Client: The target is the DUF982 domain-containing protein from Mesorhizobium liriopis: MEHLSFHTPLVIFARDPSEVVLISTVAEALAFLFVRAQREDNRHWKAALESCRIAELGRGTTTAARSTFVAAIRQAGMLVDVNLAAI

The starting binder is this nanobody: DVQLVESGGGLVQPGGSLRLSCAASGRDISTYISGWFRQAPGKEREFVVAINRDFLKLDAVSLEGRFTISRDNAKNTVYLQINSLRPEDTAVYYCASANPSSGYFVTLPDYMRYWGQGTLVTVSS

Predicted structure:
């Protein structure tokens, strides 16, 4: 079993419910997209789902998955910190 | 309080197909995360598939797309279609559901709040 880790974790300031979520892997990003799925047609959300799934299948990169995920989160109106300092 | 009752398990031959049903009662589960887990002899319960309120689906990559979840909101029922059955698919299959406000780690059994009693699927040649 391989864990597809992001080179830098993401901090998401999610809403409904309001919470701070740390996303460090493609699997965690995919789960977040799945649980918080947008009801409306949202091509950024769909692109992020696809990019994360493609990475899990070994046909995409974690960098692409991370970038499309961040774009989807921002398009949905949530704040995301992409520059979390390494600890 | 949600009650989940699985049905449709049984003995099937390799290469066959089977459809499992999970009837929910007590509450409308149309907005819940619902899914299927399975437990083979001597192994831990493992994630198979899940479906969310908007009919988006998530499946375990290792199962190669052979397992498809669906939900009929009018019947408050969740289904699992299993295709191209293999002997290693022999397991007790459990239906499970949880309110999405419970978190986001849906592939872990601890995420799920409500569980059925399970239905046995046996694949033998």
């Amino acid at each position: 079993m391989e864990h597809l880790s992001f080179h830098t974790p993401l901090v998401i300031f999610a809403r409904d419910p309001s919470e701070v979520v740390l996303i460090s892997t493609v699997a965690e990003a995919l789960a977040f997209l799945f649980v918080r799925a947008q009801r409306e047609d949202n091509r950024h959300w769909k692109a992020a789902l696809e990019s994360c799934r493609i990475a899990e299948l070994g046909r995409g990169t974690t960098t692409a998955a991370r970038s499309t995920f961040v774009a989807a989160i921002r398009q949905a109106g949530m704040l995301v910190d992409v520059n979390l300092a390494a600890i | 309080d949600v009650q989940l009752v699985e049905s449709g398990g049984g003995l099937v031959q390799p290469g066959g197909s089977l459809r499992l049903s999970c009837a929910a009662s007590g509450r409308d589960i149309s907005t819940y995360i619902s899914g299927w887990f399975r437990q083979a002899p001597g192994k831990e319960r493992e994630f198979v598939v899940a479906i969310n309120r908007d009919f988006l689906k998530l499946d375990a990559v290792s199962l190669e797309g052979r397992f498809t979840i669906s939900r009929d909101n009018a019947k408050n029922t969740v289904y699992l279609q299993i295709n191209s059955l293999r002997p290693e698919d022999t397991a007790v299959y459990y239906c499970a559901s949880a309110n999405p406000s419970s978190g986001y780690f849906v592939t872990l059994p601890d995420y799920m709040r409500y569980w059925g009693q399970g239905t046995l699927v046996t694949v033998s040649s």

Consultant: The structures and binding changes discussed here all come from computational predictions, and none is measured.

Client: Numbering each chain sequentially, should I prioritize changing binder leucine 58 to methionine, aspartate 59 to glutamine and tyrosine 104 to leucine?

Consultant: No, predicted binding falls. Met58 stays against target Phe34, but Gln59 loses the salt bridge and backbone hydrogen bond to target Arg53, and Leu104 leaves target Val21 and Val35. Binder Asp54 also loses its salt bridge to target Arg39. The lost charge pairs may matter, though no substitution is isolated.

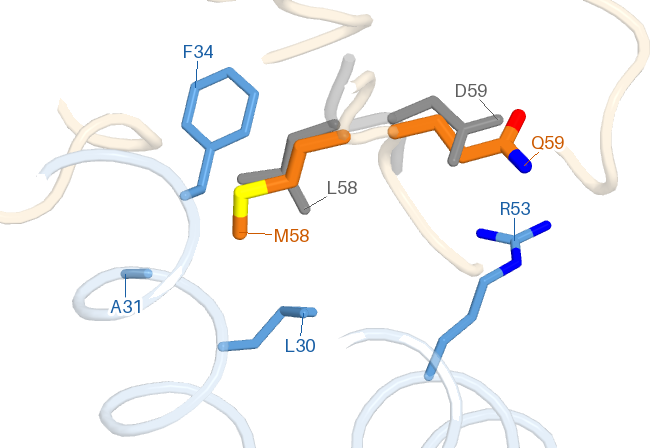
Leucine 58 to methionine and aspartate 59 to glutamine, with old side chains gray, new ones orange, and target Leu30, Ala31, Phe34 and Arg53 blue. Each close-up shows one of several predicted models, with close polar atoms joined by dashes; the text follows the consensus of the predictions, so the two can differ.

Client: Can I order tyrosine 104 to glycine without worrying about losing binding?

Consultant: Yes, binding is predicted to improve. This CDR3 position trades contact with target Val21 and Val35 for a backbone hydrogen bond to target Glu19. Binder Phe105 takes up target Val35, although binder Asp54 loses its salt bridge. Glycine may let the loop settle closer. This variant becomes the parent, the design that further substitutions build on.

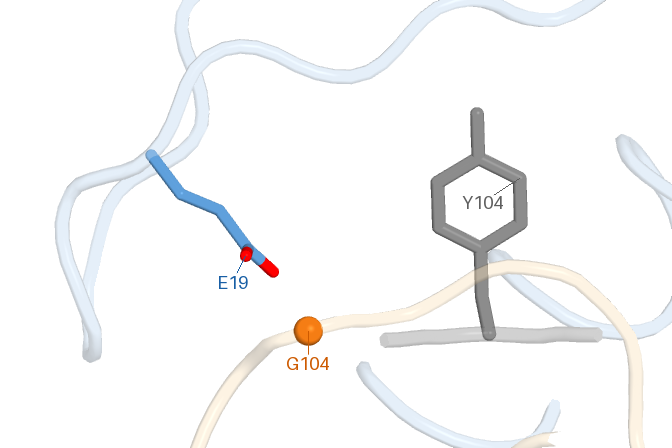
Tyrosine 104 to glycine beside target Glu19, with the old binder laid onto the new pose.

Client: How do you rate leucine 58 to tryptophan?

Consultant: Most likely neutral for predicted binding. The larger CDR2 side chain keeps target Leu30 and Phe34 and adds Ala31, which binder Leu108 gives up. One hydrophobic contact may simply replace another, and the parent stays.

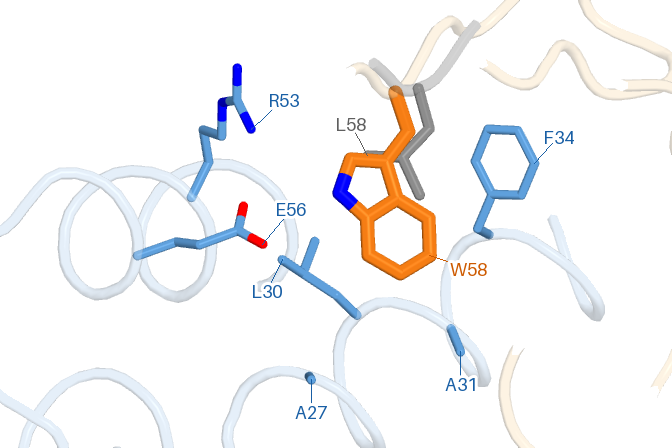
Leucine 58 to tryptophan among target Leu30, Ala31 and Phe34.

Client: Describe the change in predicted affinity from leucine 56 to glycine, leucine 58 to tryptophan and leucine 108 to isoleucine.

Consultant: Predicted affinity falls. Trp58 again adds target Ala31, but Gly56 only grazes target Phe34, where leucine rests firmly, and Ile108 loses target Ala31. Thinner coverage of this hydrophobic patch is a plausible cause.

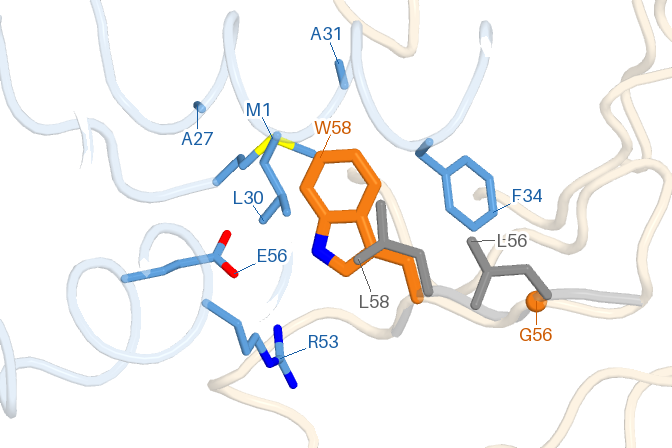
Leucine 58 to tryptophan and leucine 56 to glycine, with target Leu30, Ala31 and Phe34.

Client: Could proline 109 to threonine weaken the interaction?

Consultant: Unlikely; it is expected to stay similar. Neither residue holds a lasting contact with the target. Binder Val106 gains target Glu28, while binder Leu58 and Phe105 lose target Leu30 and Phe32 respectively. The parent is unchanged.

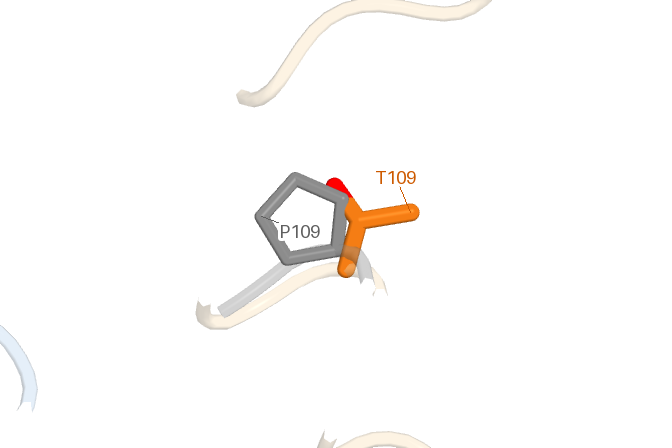
Proline 109 to threonine, with no target residue close enough to draw.

Client: Could changing binder arginine 53 to glutamate boost binding?

Consultant: No, predicted binding stays level. Binder Arg53 lies against target Arg39, so glutamate removes a meeting of positive charges, yet it finds no partner itself. Binder Asn52 also loses its hydrogen bond to the target's Phe34 backbone, perhaps cancelling any relief.

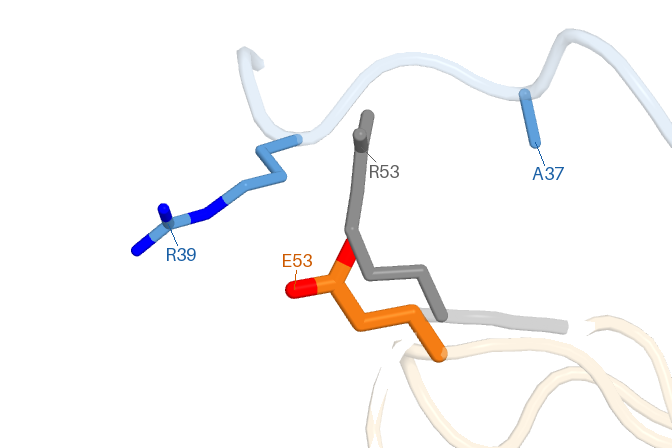
Binder arginine 53 to glutamate, with target Ala37 and Arg39.

Client: Should I prioritize aspartate 54 to lysine, phenylalanine 105 to leucine and leucine 108 to glycine?

Consultant: No, modelled binding drops. Binder Phe105 nestles among target Val21, Ala31, Phe32 and Val35, whereas Leu105 meets target Ala27 and Glu28 as the binder repositions. Gly108 loses target Ala31, Gly104 loses its bond to target Glu19, and position 54 remains marginal. No single substitution can take the blame.

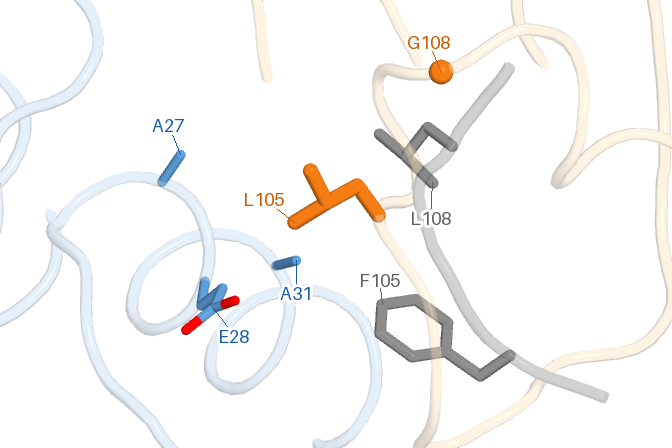
Phenylalanine 105 to leucine and leucine 108 to glycine, overlaid in the new pose with target Ala27, Glu28 and Ala31.

Client: Can I order threonine 31 to asparagine, arginine 53 to tryptophan and glycine 104 to phenylalanine without losing binding?

Consultant: No, binding is expected to drop. Binder position 31 stays off the interface, and Trp53 exchanges target Arg39 for Val35 and Ala37. Phe104 loses the backbone hydrogen bond to target Glu19. That fits a preference for glycine at 104, though the other substitutions may contribute.

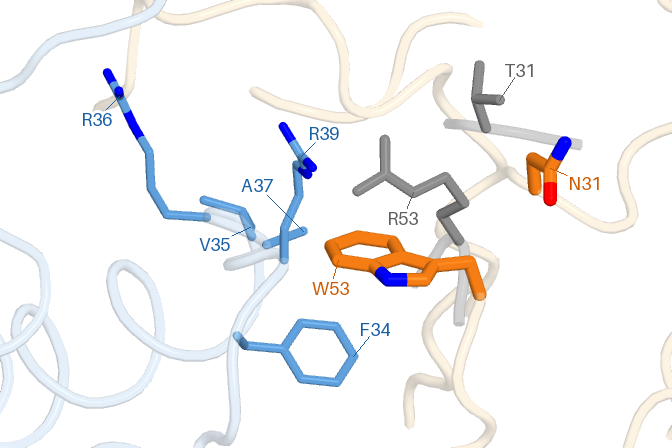
Arginine 53 to tryptophan and threonine 31 to asparagine, with target Val35, Ala37 and Arg39.

Client: Rate leucine 58 to tryptophan together with leucine 108 to isoleucine.

Consultant: Very harmful to predicted binding. Trp58 adds target Ala31 while Ile108 loses it. The binder moves, breaking Gly104's bond to target Glu19 and Phe105's contact with target Phe32. Since Trp58 alone is neutral, Ile108 is implicated in this setting, perhaps because branching next to the backbone fits the loop poorly here.

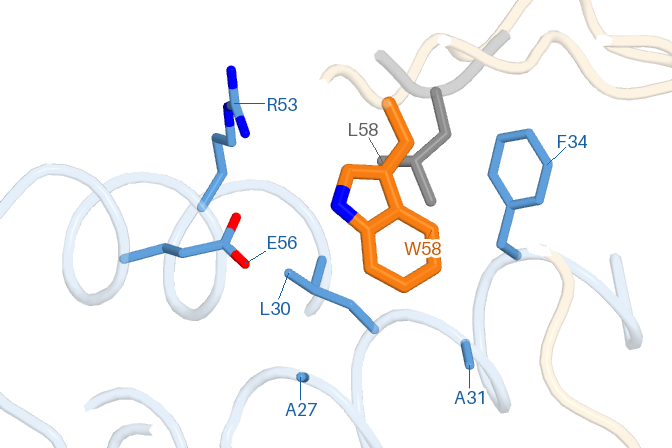
Leucine 58 to tryptophan, with target Leu30, Ala31 and Phe34.

Client: What happens to predicted affinity with tyrosine 111 to leucine?

Consultant: Predicted affinity falls. Binder Tyr111 rests against target Val35, which leucine scarcely reaches, and binder Phe105 loses target Ala31. The longer aromatic side chain probably covers this nonpolar spot better.

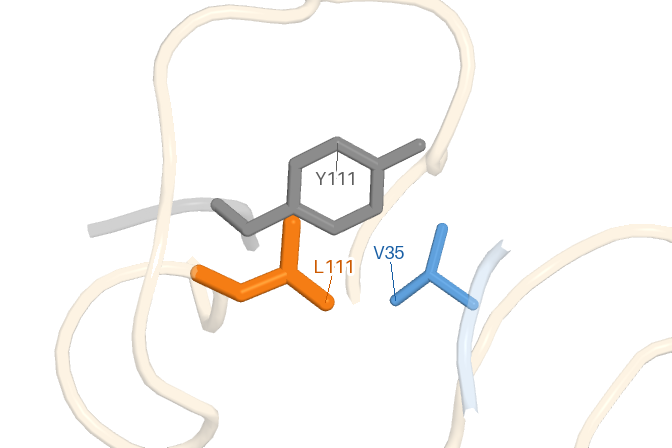
Tyrosine 111 to leucine beside target Val35.

Client: Could phenylalanine 105 to glycine weaken the interaction?

Consultant: Unlikely; computed binding stays similar, so the parent stands. The ring's contacts with target Val21, Ala31, Phe32 and Val35 give way to glancing ones, and Gly104's hydrogen bond goes. Binder Leu58 gains target Arg53 and binder Thr107 gains target Ala27, but the contacts do not fully explain this tolerance.

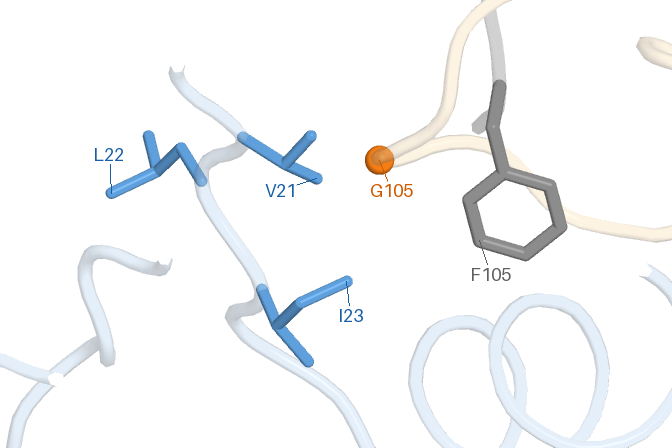
Phenylalanine 105 to glycine, overlaid in the new pose with target Val21, Leu22 and Ile23.

Client: Could isoleucine 33 to methionine, leucine 56 to valine and leucine 108 to tyrosine boost binding?

Consultant: No, they reduce predicted binding. Met33 keeps target Phe34 and Val35, Val56 adds target Ala37, Gln38 and Arg39, and Tyr108 leaves target Ala31 to hydrogen-bond with target His3. The binder sits differently and its CDR3 loses contacts with target Glu19 and Phe32, which the additions apparently fail to offset.

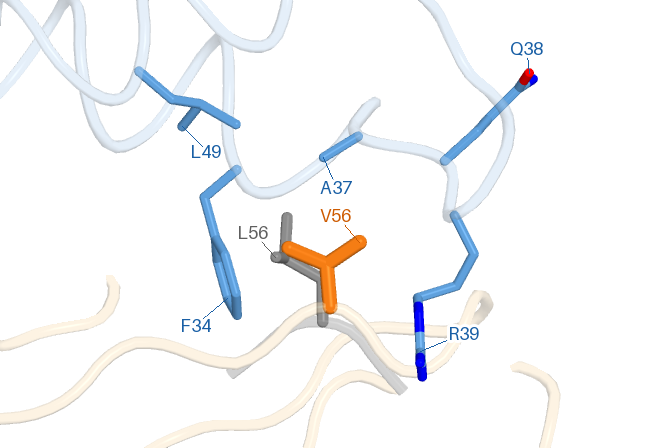
Leucine 56 to valine, with target Phe34, Ala37, Gln38 and Arg39.

Client: Does glycine 103 to alanine with phenylalanine 105 to asparagine and leucine 108 to aspartate deserve priority?

Consultant: No, predicted binding declines. Ala103 loses a light touch on target Pro17 and Glu19, Asn105 only skims target Ala27 and Ala31, and Asp108 leaves Ala31. Gly104's bond also disappears. Polar and charged replacements probably suit this nonpolar surface poorly.

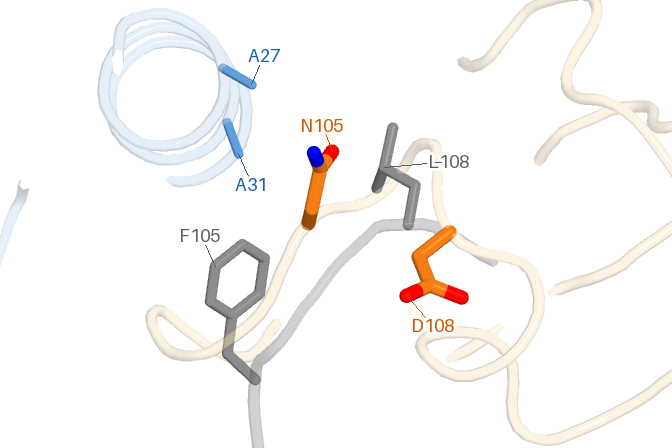
Phenylalanine 105 to asparagine and leucine 108 to aspartate, overlaid in the new pose with target Ala27 and Ala31.

Client: Can I order glycine 103 to arginine without risking binding?

Consultant: No, modelled binding drops. Glycine brushes target Pro17 and Glu19, and arginine merely brushes Glu19, forming no salt bridge despite the opposite charge. The contacts explain little; the loop may need glycine's flexibility.

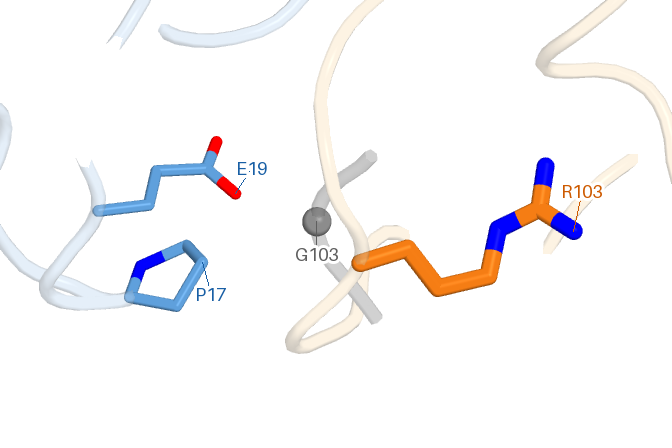
Glycine 103 to arginine near target Pro17 and Glu19.

Client: Rate leucine 56 to glycine, leucine 58 to tryptophan and proline 109 to threonine.

Consultant: Beneficial, by the prediction, and this variant becomes the parent. Trp58 covers target Leu30, Ala31 and Phe34 and now hydrogen-bonds to target Glu56, which leucine's side chain cannot do. Gly56 largely releases target Phe34, Thr109 stays off the target, and binder Arg53's charge no longer crowds target Arg39. Trp58 and Thr109 are each neutral alone, and Gly56 is not isolated, so the credit goes to the combination.

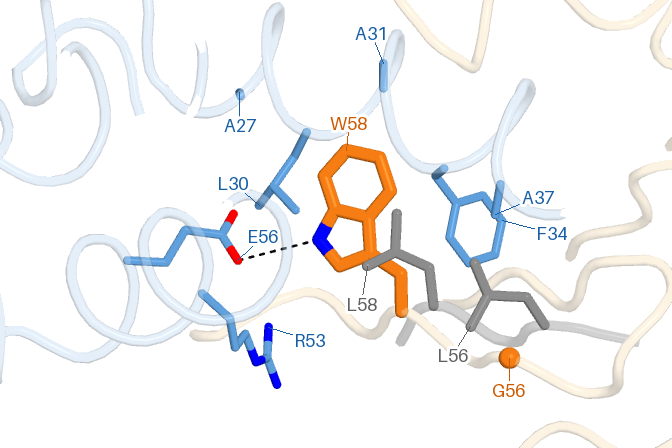
Leucine 58 to tryptophan and leucine 56 to glycine, with target Leu30, Ala31, Phe34 and Glu56.

Client: Describe the effect on predicted affinity of alanine 50 to leucine, lysine 57 to proline and aspartate 59 to asparagine.

Consultant: Predicted affinity falls sharply. The binder cannot be placed reliably, so its new contacts are unknown. In the parent, Ala50 sits against target Phe34, Lys57 grazes it, and Asp59 pairs with target Arg53. Crowding, a constrained backbone and a lost charge are all possible causes.

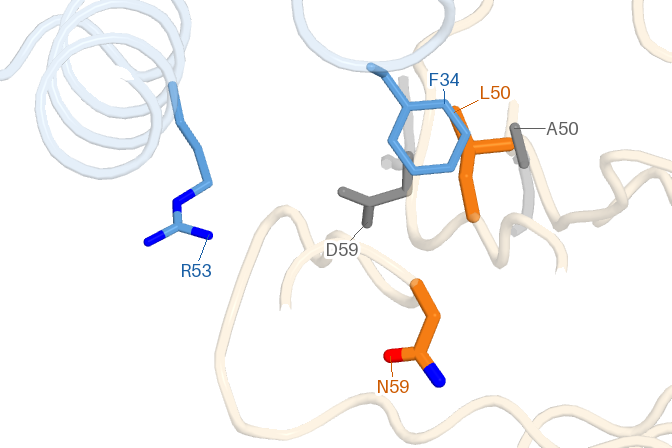
Alanine 50 to leucine and aspartate 59 to asparagine, with target Phe34 and Arg53.

Client: Could phenylalanine 105 to glycine with leucine 108 to isoleucine weaken the interaction?

Consultant: Unlikely; the pair is predicted to strengthen it, and both carry forward. In this parent Phe105 already lacks a stable contact, so its ring is probably expendable; Gly105 just skims target Val21. Ile108 adds target Phe34 to leucine's light contacts with Ala31 and Val35. Binder Tyr111 gains target Ala31, while binder Ile33 loses target Phe34. Ile108 appears in poorer variants earlier, so its effect seems to depend on its neighbors.

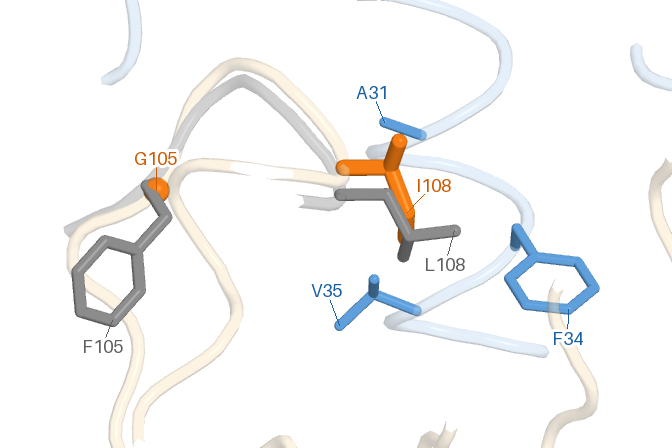
Leucine 108 to isoleucine and phenylalanine 105 to glycine, with target Ala31, Phe34 and Val35.

Client: Could binder arginine 53 to leucine with tryptophan 58 to leucine boost binding?

Consultant: No, predicted binding decreases. Leu53 leaves target Arg39, and the binder relocates, taking position 58 from target Leu30, Ala31 and Phe34 to Trp45, Lys46 and Leu49. Binder Asp59 and Gly104 lose their backbone hydrogen bonds. Tryptophan may anchor this parent, though its effect is not separated from that of position 53.

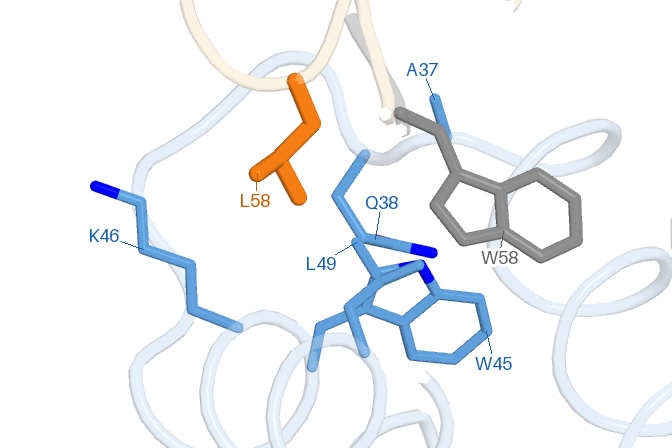
Tryptophan 58 to leucine, overlaid in the new pose with target Trp45, Lys46 and Leu49.

Client: Which design is best overall?

Consultant: The one carrying Gly56, Trp58, Gly104, Gly105, Ile108 and Thr109. Its predicted binding is far better than the starting design's, and its interface is modelled with confidence.

Its sequence is: DVQLVESGGGLVQPGGSLRLSCAASGRDISTYISGWFRQAPGKEREFVVAINRDFGKWDAVSLEGRFTISRDNAKNTVYLQINSLRPEDTAVYYCASANPSSGGGVTITDYMRYWGQGTLVTVSS

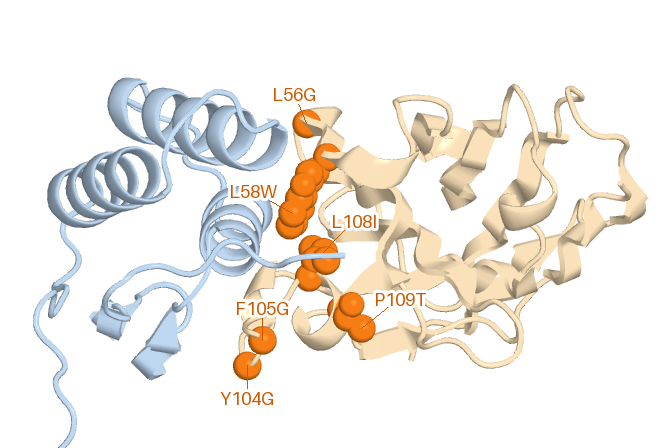
The whole final complex, with the target pale blue, the binder pale orange and side chains that differ from the start as orange spheres.

Client: What does this target want from a binder?

Consultant: The predictions favor hydrophobic cover for the target's helical patch of Leu30, Ala31, Phe34 and Val35. The binder supplies it with aromatic Trp58 and Tyr111, aliphatic Ile33 and small Ala50. Nearby, binder Val61 meets target Glu56 and Leu57, and binder Val106 meets target Glu28.

Around that patch they favor polar partners: acidic binder Asp59 and Asp54 for target Arg53 and Arg39 respectively, and binder Asn52 for the target's Phe34 backbone. In CDR3 they favor glycine at 103 and 104, with the latter's backbone bonding to target Glu19.

They disfavor arginine at 103, leucine at 111, and combinations that remove Asp59's charge or put polar side chains at 105 and 108. Finally, they favor keeping Gly56, Trp58 and Thr109 together and adding Gly105 and Ile108 as a pair on that background, since a substitution's predicted effect need not transfer between parents.